Nanobody design against a DUF2478 domain-containing protein from Thermoplasmata

Target sequence: MDGCDCRHMKVIITGGKNTGKSTFLYELCQNCQCSGVICLPVFENGVKIGSDAINLRNGKKKIFARVKNKANFEGIETNEYIISREGMKHAIEAIEEGIGENLLVIDEIGHIEMKNDGYYEVIKKAMQQENMIVVVRKSILNDFLKKFPEKYFILEMNGIA

Starting nanobody sequence: QVQLVESGGGLVQSGDSLRLSCTASGRTLGILAIGWYRQAPGKRRELVADIESDGRIDYADSVKGRFTISRDNTKDTVYLQMNSLKPEDTAVYYCNAFGLLYLRDYWGKGTQVTVSS

In silico complex, binder last:
């Protein structure tokens, strides 16, 4: 039977909040050898309280972000969340480890990266890679394309999990 | 799994038109490109036309201006309008889709197009 036969491709997955992007990626990576990072949402009582970063190569998970009243760690404050410094380091290391692998996944690129922080520097290094999937928040897609002008397949998700 | 079913092939004369259709079913979320390839006897299978997920279209040089690929409102069906057909367009035409979920090509069974002089 076939294994994952990655073509030379860069893919952007985009969409609004809670459109199932990370769930789709997790399913994809059950079918393929993936490297890099995904950030899966964490819920308490049906309410999203943050996300965890999963290193796709080894499955190791660390807290990436929590709402301010649930953040028992040092981090970068955003409007809704505190992003863990340990979680960000974990995510960046997962991306760096994954460069040169068959399929590199980077989930999710947002406003921090458009200000040249967060994943920005490791994304620049990763762009040498032909085969990659980047998840980009819809609100910053045009800014991302200006910063990283590559040829992409673009897949927009519209709110179906 | 994605299943692709083609229709519309046949025998026509030089200068005639045909319209091929391809309907995709199954796990179609994440199709990055869908389109048409053809294979004439003794030749390699070659791209004819495809539509990418964001609407970009590519054509083989040999069919530009004569063939038009389009997608319906649901994007589950693609069409190839083939005008000004020539004997060298004679081939089996295959629908093809490339799916992100399994990172693989899916192929239809093909439909024969024969263009007589």

The target is a DUF2478 domain-containing protein from Thermoplasmata, possibly a single domain of it. The site of interest combines helical residues (F24, E27, L28, N31), strand residues (M9, V11, I13, I133, F153, I154, L155, M157) and loop residues (R7, C32, L103, Y152). Much of this surface is hydrophobic, with a few polar and charged side chains among the nonpolar ones.

All structures and binding outcomes here are computed predictions, and none comes from an assay. Residues are numbered sequentially along each chain, not by an antibody scheme. Each step makes one change to the binder and compares it with the current lead, the best design up to that point. The first lead is the starting nanobody, which cannot be placed on the target with confidence.

Step 1. L32H replaces a leucine in CDR1 with a more polar, aromatic histidine. With the starting design's placement uncertain, L32 has no known partners. Of the two, the current lead and the L32H variant, the better predicted binder is the current lead. The variant has no reliable placement either, so contacts cannot explain the result. A nonpolar side chain may simply suit this largely hydrophobic site better.

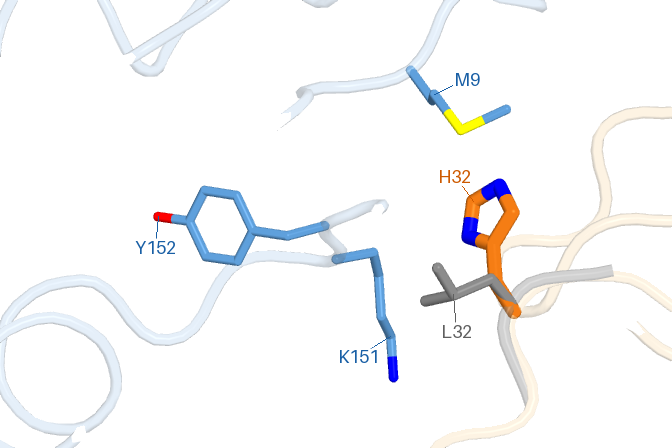
L32H near target M9, K151 and Y152, with the old binder laid onto the new pose; in the close-ups, the old side chain is gray, the new one orange and the target's residues blue. Here and below, any dashes link polar atoms that lie close in one sampled model; the discussion ignores those that don't recur across predictions.

Step 2. F98R puts a long, positively charged side chain in place of a CDR3 phenylalanine whose contacts cannot yet be assigned. The predicted interaction between the target and the F98R variant suffers, and the change is dropped. The pose remains uncertain, so any reason is a guess, but a charge is costly to bury and makes a poor substitute for a nonpolar ring.

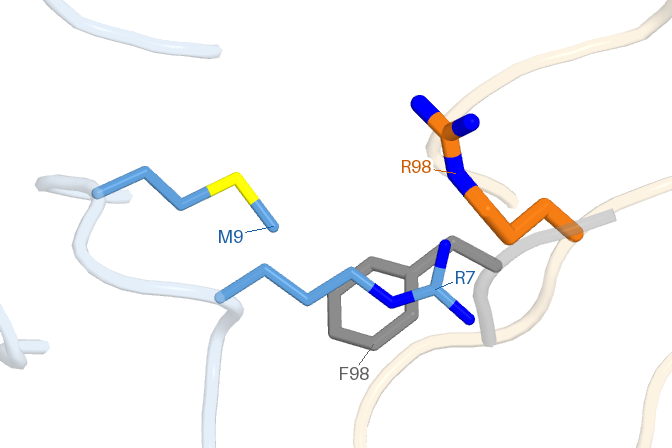
F98R, shown with target R7 and M9.

Step 3. F98T exchanges the same phenylalanine, still without defined partners, for a small, uncharged threonine. The complex between the target and the F98T variant is predicted to be less tight than that of the current lead. Again there is no dependable structure to read. Since both a large charged residue and a small neutral one do worse, the common cause may be the loss of the aromatic ring.

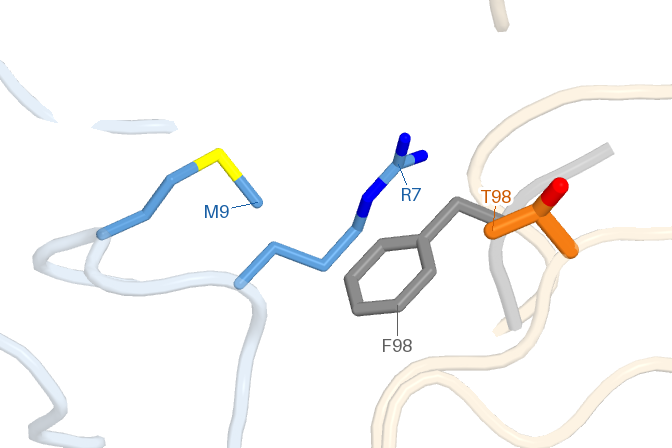
F98T, shown with target R7 and M9.

Step 4. Y102I swaps a CDR3 tyrosine, whose contacts are likewise unknown, for a branched aliphatic residue. In the presence of Y102I, predicted binding appears essentially unaffected, and the lead keeps its tyrosine. A tie between two poorly placed designs says little about what this position needs.

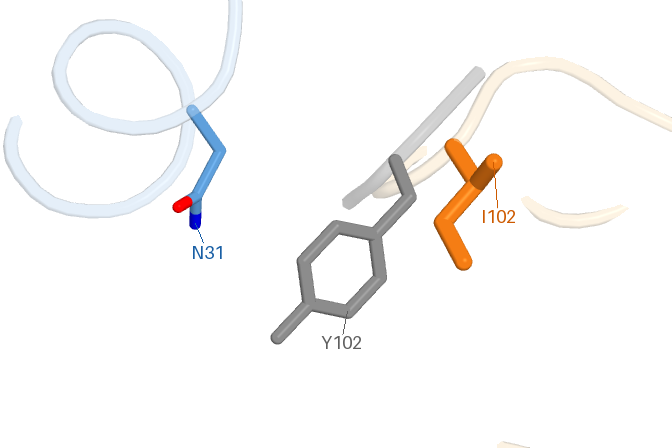
Y102I, shown with target N31.

Step 5. G30V adds a branched side chain to CDR1, at a glycine with no assignable contacts. The G30V mutant is expected to bind the target less avidly than the current lead, so G30 stays. The binder's position is still unresolved. Glycine takes up little room and allows backbone angles that valine resists, and either property could matter here.

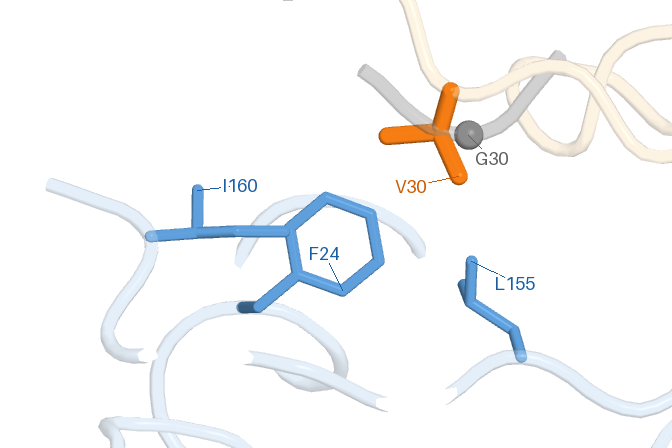
G30V, shown with target F24, L155 and I160.

Step 6. G99I makes a similar substitution in CDR3, where the glycine also has no established partners. Of the two, the current lead and the G99I variant, the better predicted binder is the variant, which becomes the new lead. The binder now settles into a pose whose contacts can be read, yet I99 itself makes no consistent contact with the target. The benefit is therefore probably indirect. Replacing a glycine narrows the range of shapes a loop can take, which may help CDR3 present the neighbouring side chains.

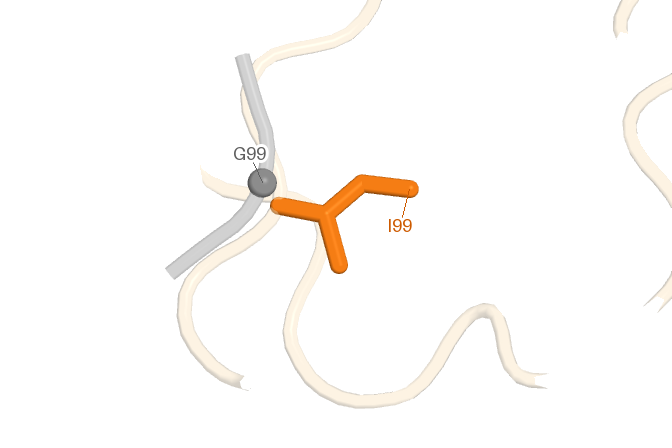
G99I, with no target residue near enough to be drawn.

Step 7. F98Y adds a hydroxyl to the binder ring, which in the current lead rests against target M9. The predicted interaction between the target and the F98Y variant is about the same, and F98 is retained. Y98 keeps the M9 contact, lies against target R7 and forms a hydrogen bond to the backbone of target D5. Binder L103 also gains a backbone-to-backbone hydrogen bond with D5. These bonds bring no net gain, perhaps because they only replace bonds to water. Although steps 2 and 3 used an earlier lead, the results together suggest that the ring is what counts at position 98.

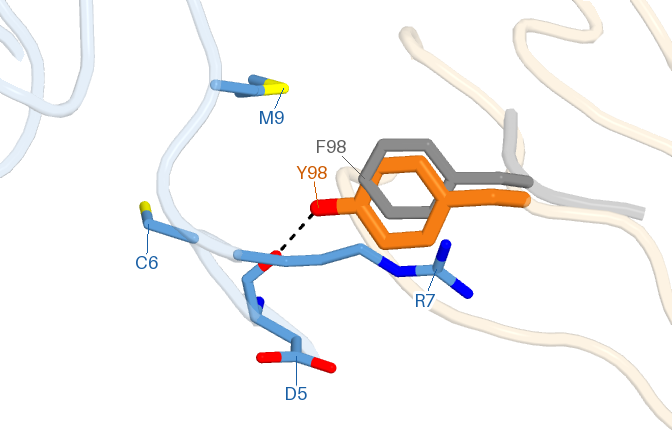
F98Y, shown with target D5, C6, R7 and M9.

Step 8. D58N turns an aspartate in CDR2 into its neutral amide counterpart. D58 has no lasting contact with the target. The complex between the target and the D58N variant is predicted to be tighter than that of the current lead, and N58 is carried forward alongside I99. The asparagine does not engage the target either, so the contacts offer no explanation. Removing a negative charge might alter long-range electrostatics or the shape of CDR2.

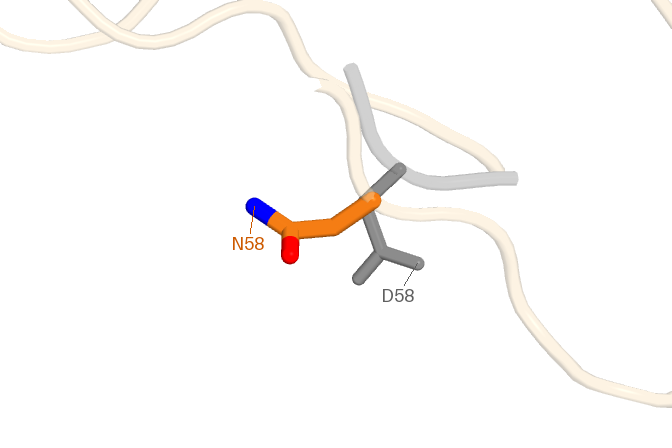
D58N, with no target residue close enough to appear.

Step 9. D105Q removes the charge from a CDR3 aspartate that forms a salt bridge with target R7. In the presence of D105Q, modelled binding appears about the same, so the lead keeps D105. Q105 only grazes target D5 and R7, while binder L103 gains packing against target C4 and a backbone-to-backbone hydrogen bond with D5. Either these additions offset the lost salt bridge, or the bridge is worth little to begin with, as is common for charge pairs exposed to water.

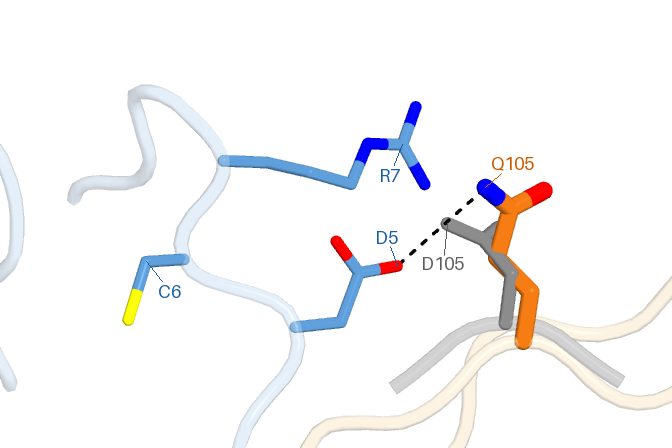
D105Q, shown with target D5, C6 and R7.

Step 10. L29S shortens a CDR1 leucine that leans on target F24 to a small, polar serine. The L29S mutant is expected to bind the target much as the current lead does, and the change is not adopted. S29 makes only glancing contact with F24. The leucine's packing thus seems dispensable, a reminder that a hydrophobic contact in a model need not contribute much.

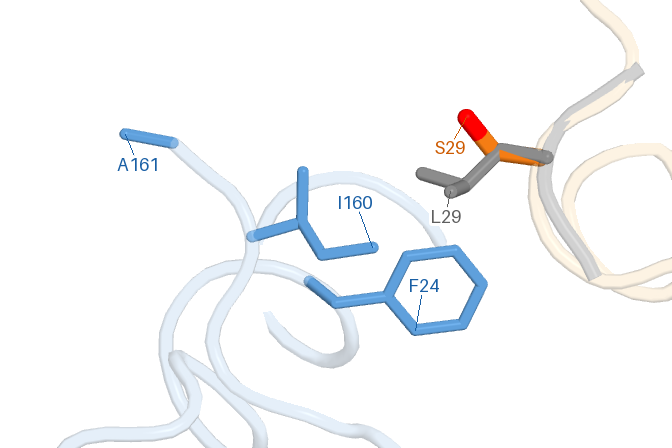
L29S, shown with target F24, I160 and A161.

Step 11. I99S replaces the isoleucine introduced in step 6, which has no persistent target contact, with serine. Of the two, the current lead and the I99S variant, the better predicted binder is the variant. The lead now carries N58 and S99. Serine makes no regular contact with the target either, so the cause is not visible at the interface. One reading fits all the residues tried here: a side chain restrains the loop more than glycine does, and a small polar one does so without adding needless hydrophobic bulk.

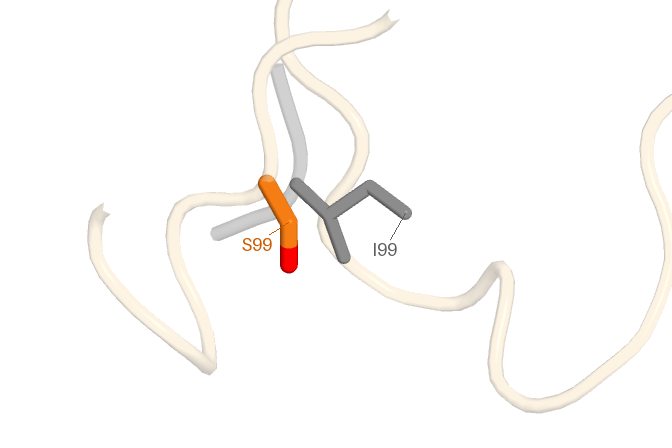
I99S, with no target residue within drawing range.

Step 12. G30Y places a large aromatic residue at the CDR1 glycine, which just brushes target F24 and L155. The predicted interaction between the target and the G30Y variant suffers, and the glycine remains. Y30 does pack against F24 and L155, and binder N96 gains a hydrogen bond to target R7. However, binder R27 loses its salt bridge with target E27, and binder L29 comes away from F24 and M157. The tyrosine probably makes its contacts by displacing the rest of CDR1. As valine also does worse here, the loop seems to need glycine's small size or flexibility.

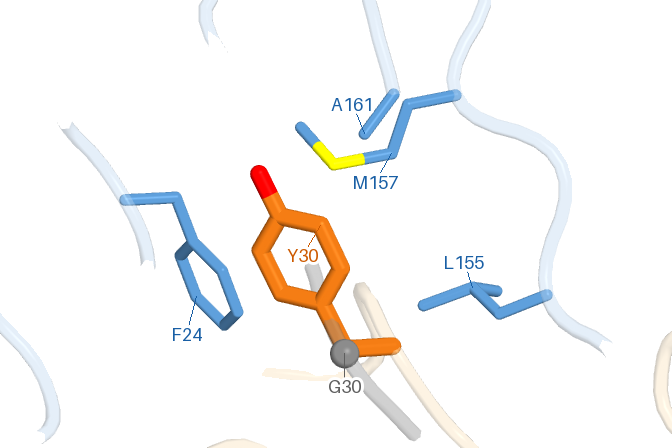
G30Y, shown with target F24, L155, M157 and A161.

Step 13. L100N substitutes a polar side chain of similar size for a CDR3 leucine. L100 nestles among target M9, V11, I13 and I133 on the strands and F24 and L28 on the helix. The complex between the target and the L100N variant is predicted to be far less tight than that of the current lead, and the change is discarded. The binder can no longer be placed reliably. An amide in this hydrophobic pocket would give up its water and find few hydrogen-bonding partners, so the leucine probably anchors the whole interface.

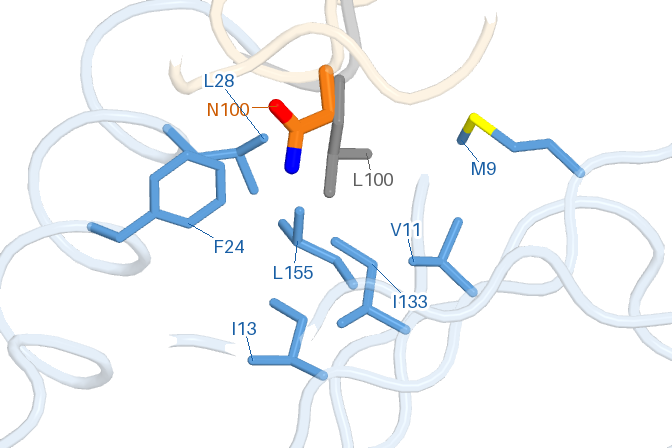
L100N, with the variant laid onto the earlier design's pose, shown with target M9, V11, I13, F24, L28, I133 and L155.

Step 14. L101V trims the next CDR3 leucine by one carbon. L101 lies along target F24, E27 and L28, and its backbone forms a hydrogen bond to target N31. In the presence of L101V, predicted binding appears diminished, so L101 is kept. V101 retains only a light touch on L28, the bond to N31 is gone, and binder L100 also loses contact with L28. Valine is hydrophobic but apparently too short to hold this part of the loop against the helix.

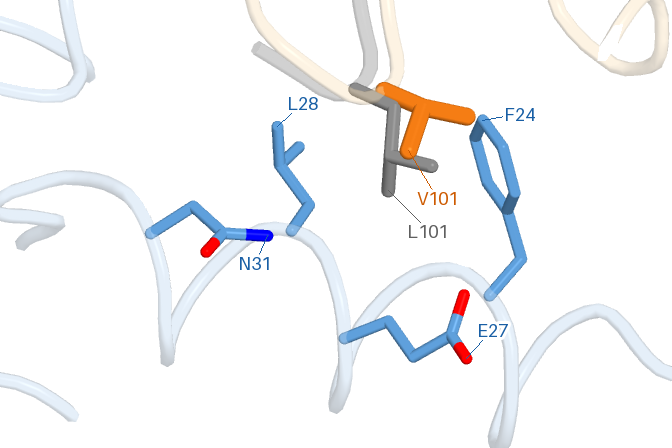
L101V, shown with target F24, E27, L28 and N31.

Step 15. L101S puts serine in place of the same leucine, with its contacts to target F24, E27, L28 and N31. The L101S mutant is expected to bind the target far less avidly than the current lead, which stands. S101 has no stable hold on the target, and binder L100 loses its packing with M9 and L28. Binder F98 picks up target F153, which suggests that the loop shifts. Serine lacks both leucine's reach and its nonpolar surface, plausibly explaining why it costs more than valine.

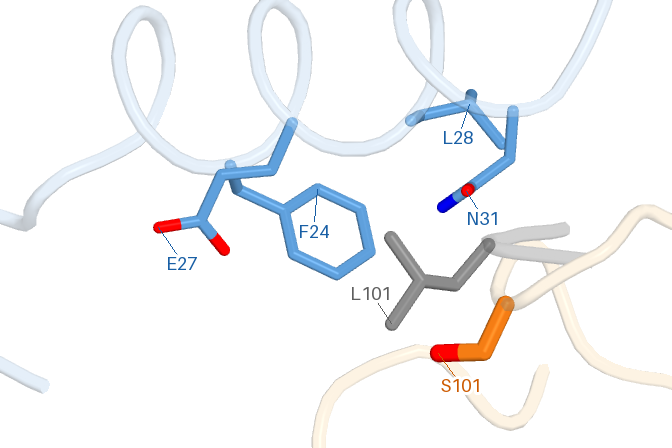
L101S, shown with target F24, E27, L28 and N31.

Step 16. R56N shortens and neutralizes a CDR2 arginine that donates a hydrogen bond to the backbone of target Y152. Of the two, the current lead and the R56N variant, the better predicted binder is the current lead. N56 makes no sustained contact with the target. Asparagine can donate hydrogen bonds too, but it probably cannot span the distance to Y152. The lost positive charge may also contribute.

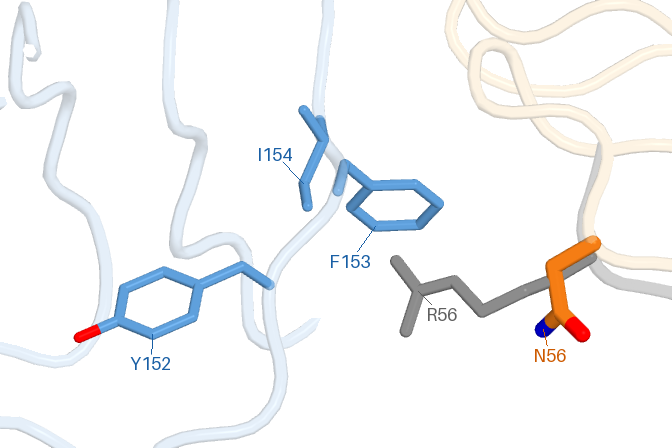
R56N, shown with target Y152, F153 and I154.

Step 17. L100V tries a smaller hydrophobic residue where the binder's leucine meets target M9, V11, I13, F24, L28 and I133. The predicted interaction between the target and the L100V variant suffers, and the leucine stays. V100 still touches F24 and I133 but no longer reaches M9, V11, I13 or L28. A new backbone-to-backbone hydrogen bond between binder L103 and target D5 does not make up the difference. The loss is milder than with asparagine, suggesting that the pocket needs nonpolar character first and then enough length to fill it.

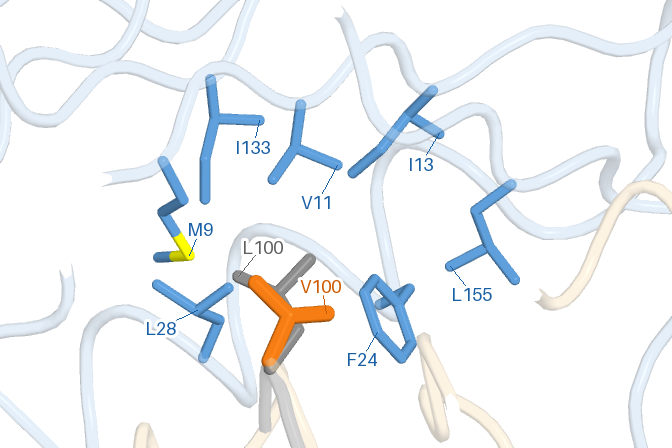
L100V, shown with target M9, V11, I13, F24, L28, I133 and L155.

Step 18. L101D introduces a negative charge where the binder's leucine packs against target F24, E27 and L28 and bonds through its backbone to N31. The complex between the target and the L101D variant is predicted to be far less tight than that of the current lead, so the change is rejected. D101 does not stay in contact with the target, and binder L29 loses M157. Binder Y37 and F98 gain contacts with target M1 and F153, respectively, without rescuing the design. Repulsion from target E27 may play a part, but neutral serine also does far worse, so the missing hydrophobic side chain is the likelier main cause.

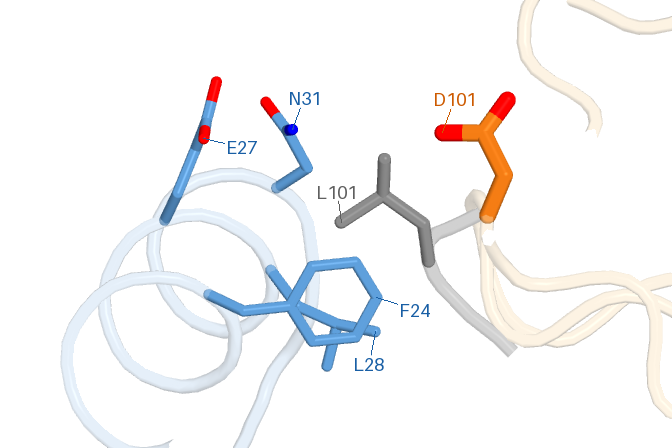
L101D, shown with target F24, E27, L28 and N31.

The best design overall is the lead from step 11, which differs from the start by D58N/G99S. It is predicted to bind far better than the starting nanobody, although its modelled interface is only moderately confident.

Final nanobody sequence: QVQLVESGGGLVQSGDSLRLSCTASGRTLGILAIGWYRQAPGKRRELVADIESDGRINYADSVKGRFTISRDNTKDTVYLQMNSLKPEDTAVYYCNAFSLLYLRDYWGKGTQVTVSS

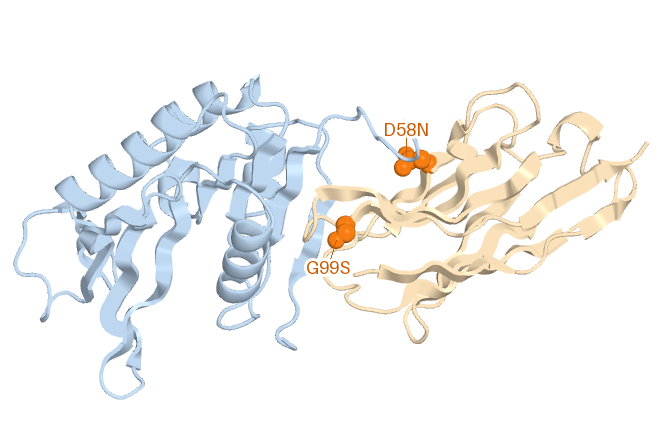
The whole final complex, with the target in pale blue, the binder in pale orange and the side chains that differ from the start as orange spheres.

For this target, the predictions favor a pair of leucines in CDR3 above all. Binder L100 fills the hydrophobic pocket between the strands and the helix, while L101 covers target F24, E27 and L28 and bonds through its backbone to N31. Valine falls short at both positions, and the polar or charged replacements tried are far more damaging.

Around this core, the predictions favor an aromatic ring at binder position 98 against target M9, and arginine at 56 to reach the backbone of target Y152. In CDR1 they favor glycine at 30, and leucine over histidine at 32, which packs with target V11 and F153 in the final model. Serine at 99 and asparagine at 58 are preferred even though neither has a steady contact with the target. Binder positions 29 and 105 tolerate the changes tried, as does 102 on weaker evidence.

The final model also has binder R27 paired with target E27, binder E52, S53 and D54 along target F153 and I154, and binder L103 against target M9, C32 and L103. No step changes these binder residues, so their importance is untested. The predictions argue against shortening the CDR3 leucines or making them polar, removing the ring at 98, shortening R56, and adding bulk at 30, even when that bulk makes new contacts.